# Fitting a minibinder to a bZIP helix

How do you grip a helix whose greasy side chains lie among charged ones? A binder has to cover the hydrocarbon without leaving a buried charge unpartnered. That is the problem posed by our target, a bZIP domain-containing protein from Planctomycetia.

Here is the target: MIKVRRRVLRPQSSDAESRRHQRRLQKKQDQLTKERESLKRWMSRLKRAFHAMEKLQSKIARLERQVEQLEVEPTEIAPE

And here is the starting 94-residue minibinder: SDDEFERLFERFERLIESGGSPEAIREALRALARFFRREFEETVRELMRVYGMSEEEARRFLRDAFARFFGLAAKLPGPAKEEGRKYREEFKRL

Predicted starting complex, target first:
Amino acid sequence: MIKVRRRVLRPQSSDAESRRHQRRLQKKQDQLTKERESLKRWMSRLKRAFHAMEKLQSKIARLERQVEQLEVEPTEIAPE
Amino acid sequence: SDDEFERLFERFERLIESGGSPEAIREALRALARFFRREFEETVRELMRVYGMSEEEARRFLRDAFARFFGLAAKLPGPAKEEGRKYREEFKRL
């Protein structure tokens, strides 16, 4: 009996190439997802810093007004 | 965490709140500017890869964002005002 050329029809070799391709594709997709998440975190940190800077400005402005008000209040010692 | 930006910003924030020396405040802003310069090119590439921005769009977006950060610092009194103005202009031209 003549054996069929299963080696010529080796689905395993084609399957192996397909599996390697799918692994490479999955790794690329995972890397893209990781980069997207990292970028979102970086932009979120910037946004929080903008907000914190605005709060800091408001706090400093308030404190400066309070100090100014205390400096103009009368003292017990009047200059002559 | 090991987030360098957060550490640098928290140091600057504490110095402003506590009334740190002019030199310490300048150093804190210098460190932030150095950090932003170091991160600029890689962040441009990430914006292009992740959001499909053109290189020009990504660069313009980051220049504006980093310049805005120092523009906010320039609204603070004392050495932060002077250094903030300086770095704002530098990042606008980057």

We infer the effect of each edit from a model's assessment of the interface, so structures and outcomes alike are computed rather than measured. Edits are always in the binder, and each design is compared with the best so far, the baseline.

## E6R/I16V/F35L/L47S

Binder Glu6 lies against target Arg45 and forms a salt bridge with Arg48. Ile16 covers target Leu56 and Ile60, Phe35 meets target Trp42, and Leu47 meets target Leu39.

With these edits installed, the binder is predicted to prove far inferior. The model cannot place it reliably. Putting arginine beside two arginines while shrinking three hydrophobic side chains may explain that.

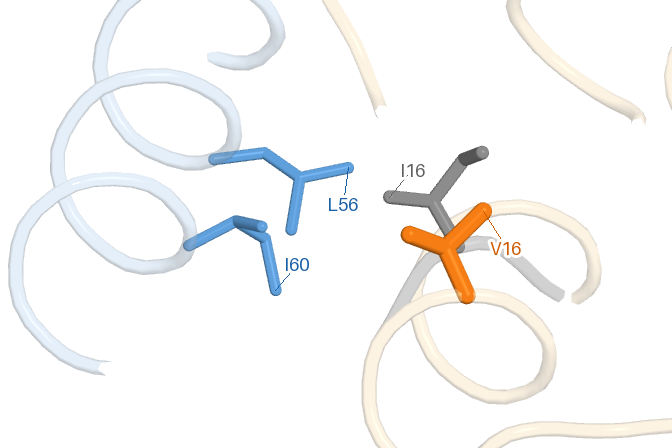
I16V near target Leu56 and Ile60, with the old side chain gray, the new one orange and target residues blue. Each close-up shows one of several predicted models, with close polar atoms joined by dashes; the text follows the consensus of the predictions, so the two can differ.

## E6R/F36I/R68E/K75V

Alongside the same Glu6 edit, we change Phe36, which touches target Trp42 and Leu46, and Arg68 and Lys75, which rest on target Phe50 and Gln57 respectively.

On this prediction, the combination would make binding much weaker. Again no dependable pose emerges. Charge repulsion and lost aromatic packing are both plausible causes.

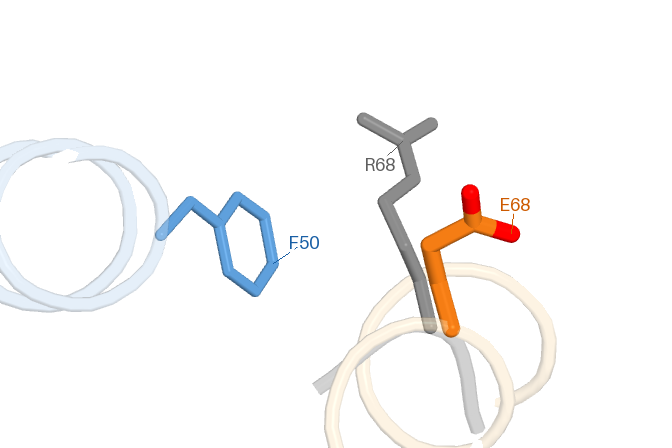
R68E near target Phe50, with the variant laid onto the baseline's pose.

## E46L

Binder Glu46, on the second helix, leans on target Leu39.

I'd call E46L a predicted loser for binding. The leucine touches target Glu35 as well as Leu39, and binder Glu39 reaches target Trp42. But the first helix loses contacts with target Trp42, Arg45 and Ala49, perhaps outweighing those gains.

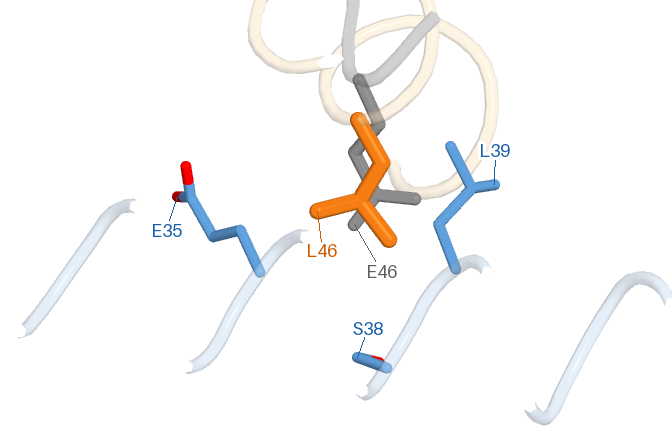
E46L beside target Glu35, Ser38 and Leu39.

## F9E/A65I

Binder Phe9 covers target Ala49, Ala52 and Met53, while Ala65 just grazes target Phe50.

With F9E/A65I installed, we expect a far inferior binder, and its placement is uncertain. A carboxylate probably suits that nonpolar patch poorly, though the bulkier isoleucine could contribute.

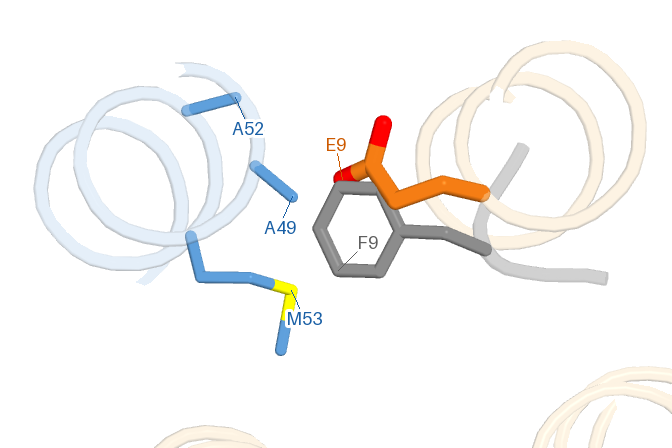
F9E by target Ala49, Ala52 and Met53.

## F35Y/L72E

Binder Phe35 sits against target Trp42, and Leu72 against target Phe50, Met53 and Glu54.

On this prediction, the pair would weaken binding. There is no trustworthy pose to inspect. I suspect the new glutamate, near both hydrophobic residues and another acid, but cannot exclude the tyrosine.

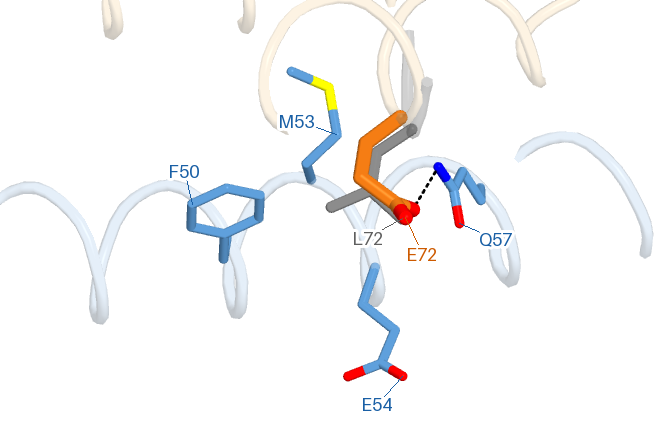
L72E among target Phe50, Met53, Glu54 and Gln57.

## F69H/A73M

On the third helix, binder Phe69 contacts target Phe50 and Met53, and Ala73 brushes that methionine.

I'd call this pair a heavy predicted loser. The model finds no convincing arrangement. Histidine may be too polar here, or the added methionine may crowd the interface.

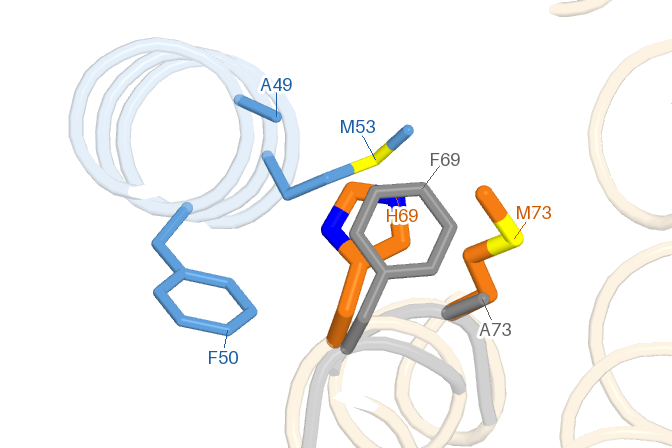
F69H/A73M near target Ala49, Phe50 and Met53.

## E13M/T43L

Binder Glu13 hardly reaches target Ala52 and Leu56. Thr43 rests on target Trp42 and hydrogen-bonds to it.

With E13M/T43L installed, the binder is predicted to prove superior, and it becomes our baseline. Met13 settles onto target Ala52, Met53 and Leu56, while Leu43 stays against Trp42 without the hydrogen bond. The added nonpolar coverage plausibly offsets that loss and some lost packing by binder Phe5, Phe12 and Phe36, though neither edit is tested alone.

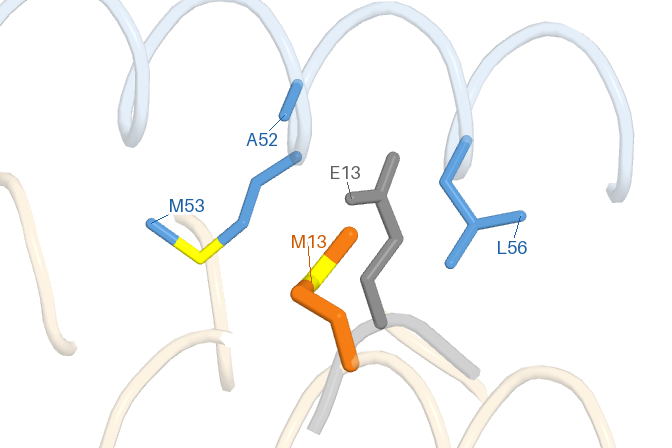
E13M beside target Ala52, Met53 and Leu56.

## A65G

Binder Ala65 makes only glancing contact with target Leu46 and Phe50.

On this prediction, A65G would make binding much weaker. Glycine still skims Phe50, so the contacts explain little. Its flexibility may destabilize the third helix.

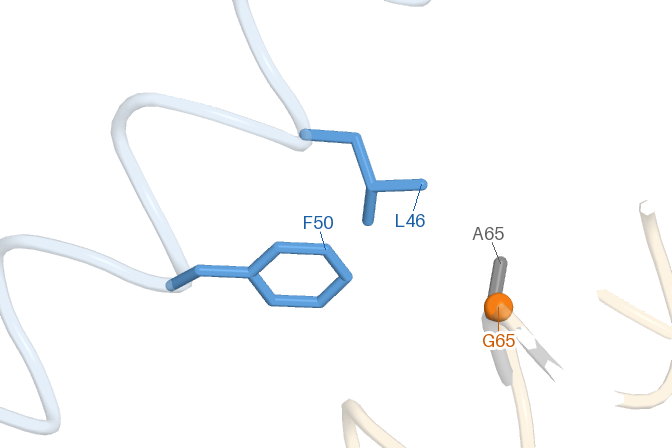
A65G near target Leu46 and Phe50.

## E46L with Met13 and Leu43 present

In the current baseline, binder Glu46 scarcely touches target Leu39.

Here I'd call E46L a predicted winner, and we carry it forward. The leucine lies against target Glu35, binder Glu39 gains target Trp42, and Phe69 gains target Ala49. Binder Asp2 and Phe5 lose contact with target Arg45 and Leu46 respectively.

The contacts don't fully explain the reversal, although the glutamate now has less packing to give up. An edit's value can depend on the surrounding sequence.

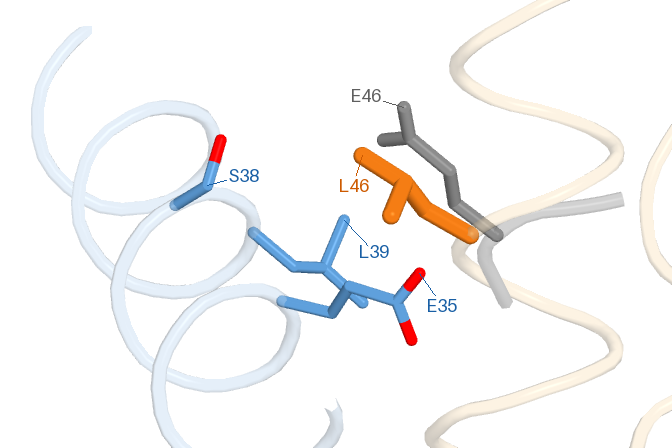
E46L in this baseline, with target Glu35, Ser38 and Leu39.

## F5L/F36I

Binder Phe5 lies on target Arg45 and Ala49, and Phe36 on target Trp42.

With F5L/F36I installed, we expect a far inferior binder. Leu5 touches target Arg45 and Trp42, but Ile36 holds no lasting target contact, and binder Arg68 loses its salt bridge to target Glu54. The smaller side chains probably fill the space less well than the rings.

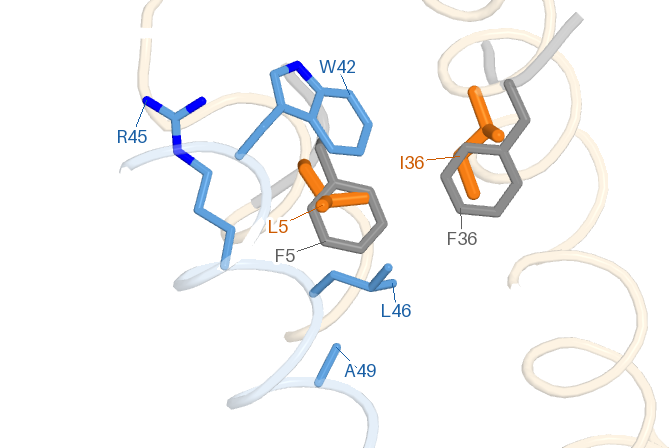
F5L/F36I around target Trp42, Arg45, Leu46 and Ala49.

## L32I/F35L/L43V/L76F

Binder Leu32 has no consistent target partner. Phe35 and Leu43 touch target Trp42, and Leu76, in a loop, touches target Leu56 and Gln57.

On this prediction, the set would make binding stronger, so all four edits enter the baseline. Phe76 spans target Met53, Leu56, Gln57 and Ile60, while binder Pro77 eases off Ile60. Val43 keeps Trp42, and Ile32 and Leu35 make no regular target contact. Binder Leu46 also reaches target Ser38, and the backbone of Leu72 hydrogen-bonds to target Gln57. Broader coverage by the loop may help, but the credit belongs to the set.

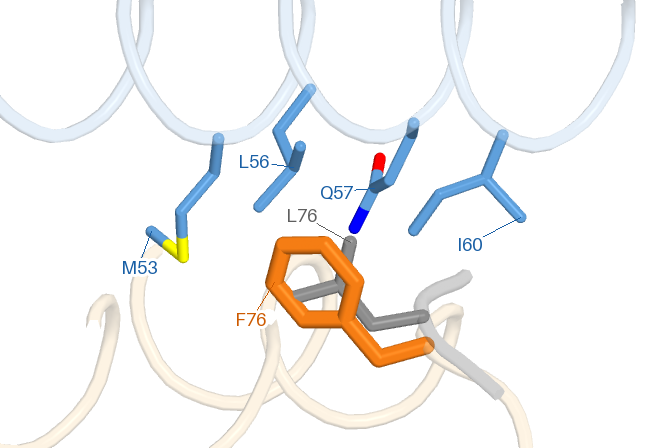
L76F against target Met53, Leu56, Gln57 and Ile60.

## F36L/E39M/F61N/F69M

Binder Phe36 and Glu39 contact target Trp42, Phe61 contacts target Met43, and Phe69 covers target Ala49, Phe50 and Met53.

I'd call this set a heavy predicted loser. The pose becomes unreliable, plausibly because three aromatic rings leave the interface at once.

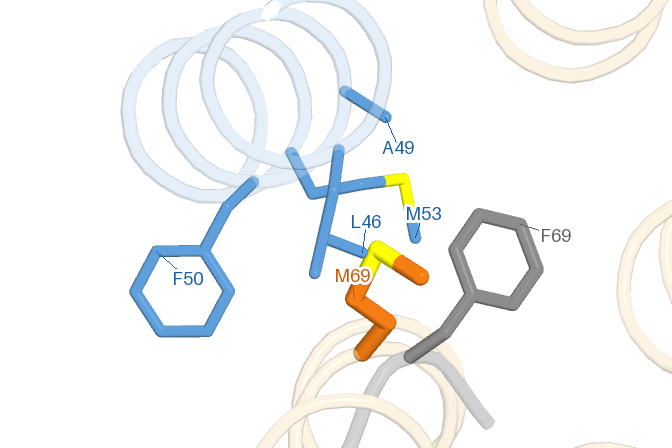
F69M near target Leu46, Ala49, Phe50 and Met53.

## E10R/F76L

Binder Glu10 has no regular partner on the target, while Phe76 reaches target Met53, Leu56, Gln57 and Ile60.

With E10R/F76L installed, the binder is predicted to prove roughly equivalent, and the baseline stays. Arg10 finds no partner either. Leu76 keeps all but Ile60, which binder Pro77 picks up. Binder Phe69 loses target Phe50, and the backbone hydrogen bond to Gln57 goes. Position 76 apparently need not be aromatic.

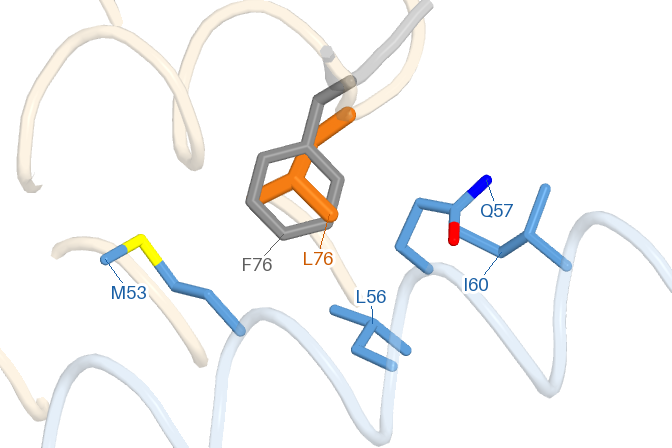
F76L beside target Met53, Leu56, Gln57 and Ile60.

## Y51R/K75L

Binder Tyr51 rests on target Leu39, and Lys75 just reaches target Gln57.

On this prediction, the pair would make binding little different, so we keep the baseline. Arg51 touches target Leu39 and Met43, presumably using its hydrocarbon stem, and Leu75 lies against Gln57. More contact need not mean better predicted binding.

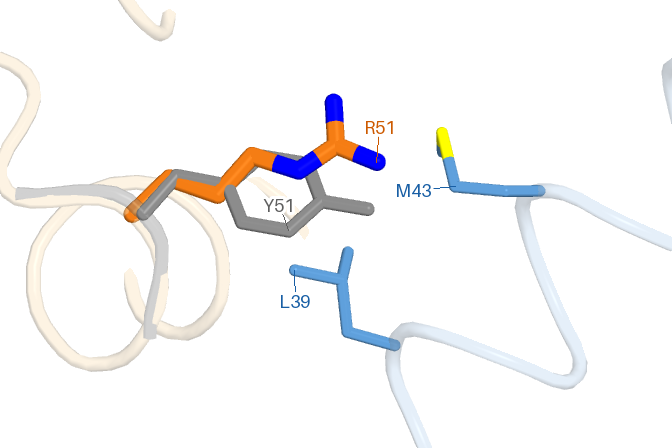
Y51R beside target Leu39 and Met43.

## P77A

Binder Pro77, in the loop, only skims target Ile60.

I'd call P77A a predicted loser. Alanine keeps no stable target contact. Although binder Phe5 regains target Leu46, Met13, Glu17 and Phe69 lose target Met53, Leu56 and Ala49 respectively. Proline's rigidity may help position the surrounding structure.

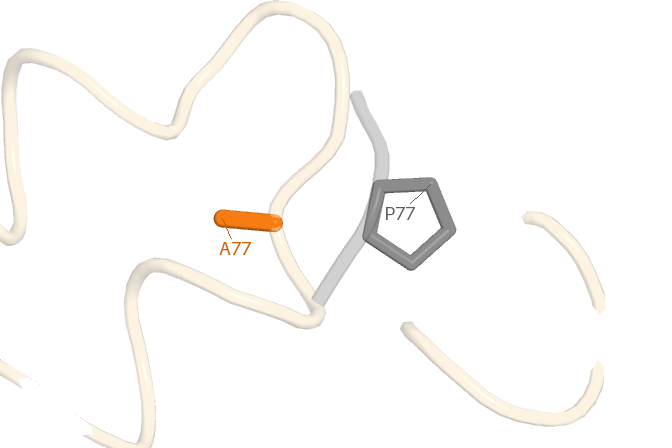
P77A, with the old binder laid onto the new pose and no target residue close enough to draw.

## E39W/R49L/L72W/P77H

Binder Glu39 touches target Trp42, and Arg49 forms a salt bridge with target Glu35. Leu72 covers target Phe50 and Met53, its backbone bonded to Gln57, while Pro77 grazes target Ile60.

With these edits installed, we expect a far inferior binder. Trp39 stays on Trp42. Leu49 touches target Leu32 and Glu35 but cannot pair with the charge, and binder Glu42 now lies near that acid. Trp72 adds target Glu54 but loses the hydrogen bond, and His77 brushes target Glu64. Repulsion, crowding and the missing proline could all contribute.

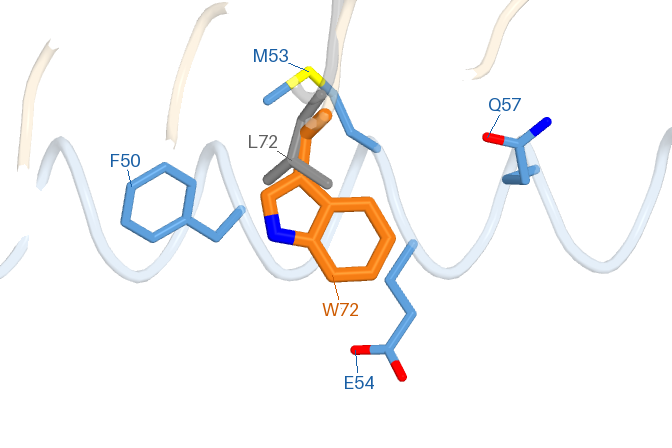
L72W among target Phe50, Met53, Glu54 and Gln57.

## What the target asks of a binder

The best design carries E13M/L32I/F35L/T43V/E46L/L76F. It is predicted to bind far better than the start, with a confidently modelled interface.

Its sequence is: SDDEFERLFERFMRLIESGGSPEAIREALRAIARLFRREFEEVVRLLMRVYGMSEEEARRFLRDAFARFFGLAAKFPGPAKEEGRKYREEFKRL

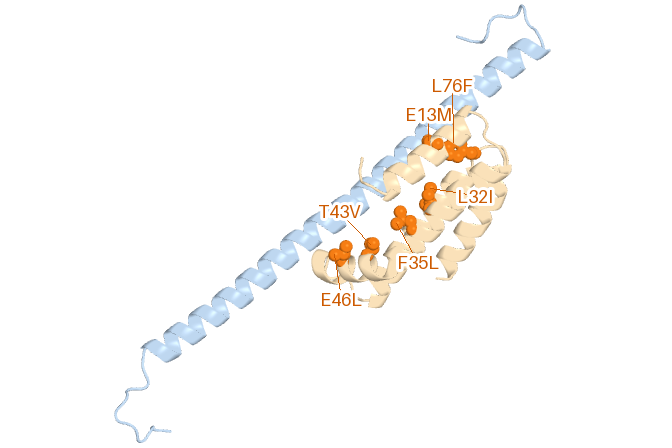
The final complex, with the target pale blue, the binder pale orange and side chains that differ from the start as orange spheres.

The predictions favor nonpolar cover along the target helix. Binder Leu46, Leu47 and Val50 surround target Leu39, though Leu46 helps only in the later background. Phe36, Val43 and Phe66 meet target Trp42. Phe9, Met13, Phe69 and Leu72 gather around target Met53, and phenylalanine or leucine at binder position 76 covers target Leu56.

Around that strip, the favored design pairs opposite charges: binder Asp3 and Glu6 with target Arg45 and Arg48, and binder Arg49 and Arg68 with target Glu35 and Glu54.

The predictions argue against charges in the nonpolar patch, like charges side by side, and replacing the binder's rings at positions 9, 36 and 69, though that evidence comes from combined edits. Single edits give the clearest warnings: avoid glycine at binder position 65 and keep Pro77, little as either touches the target.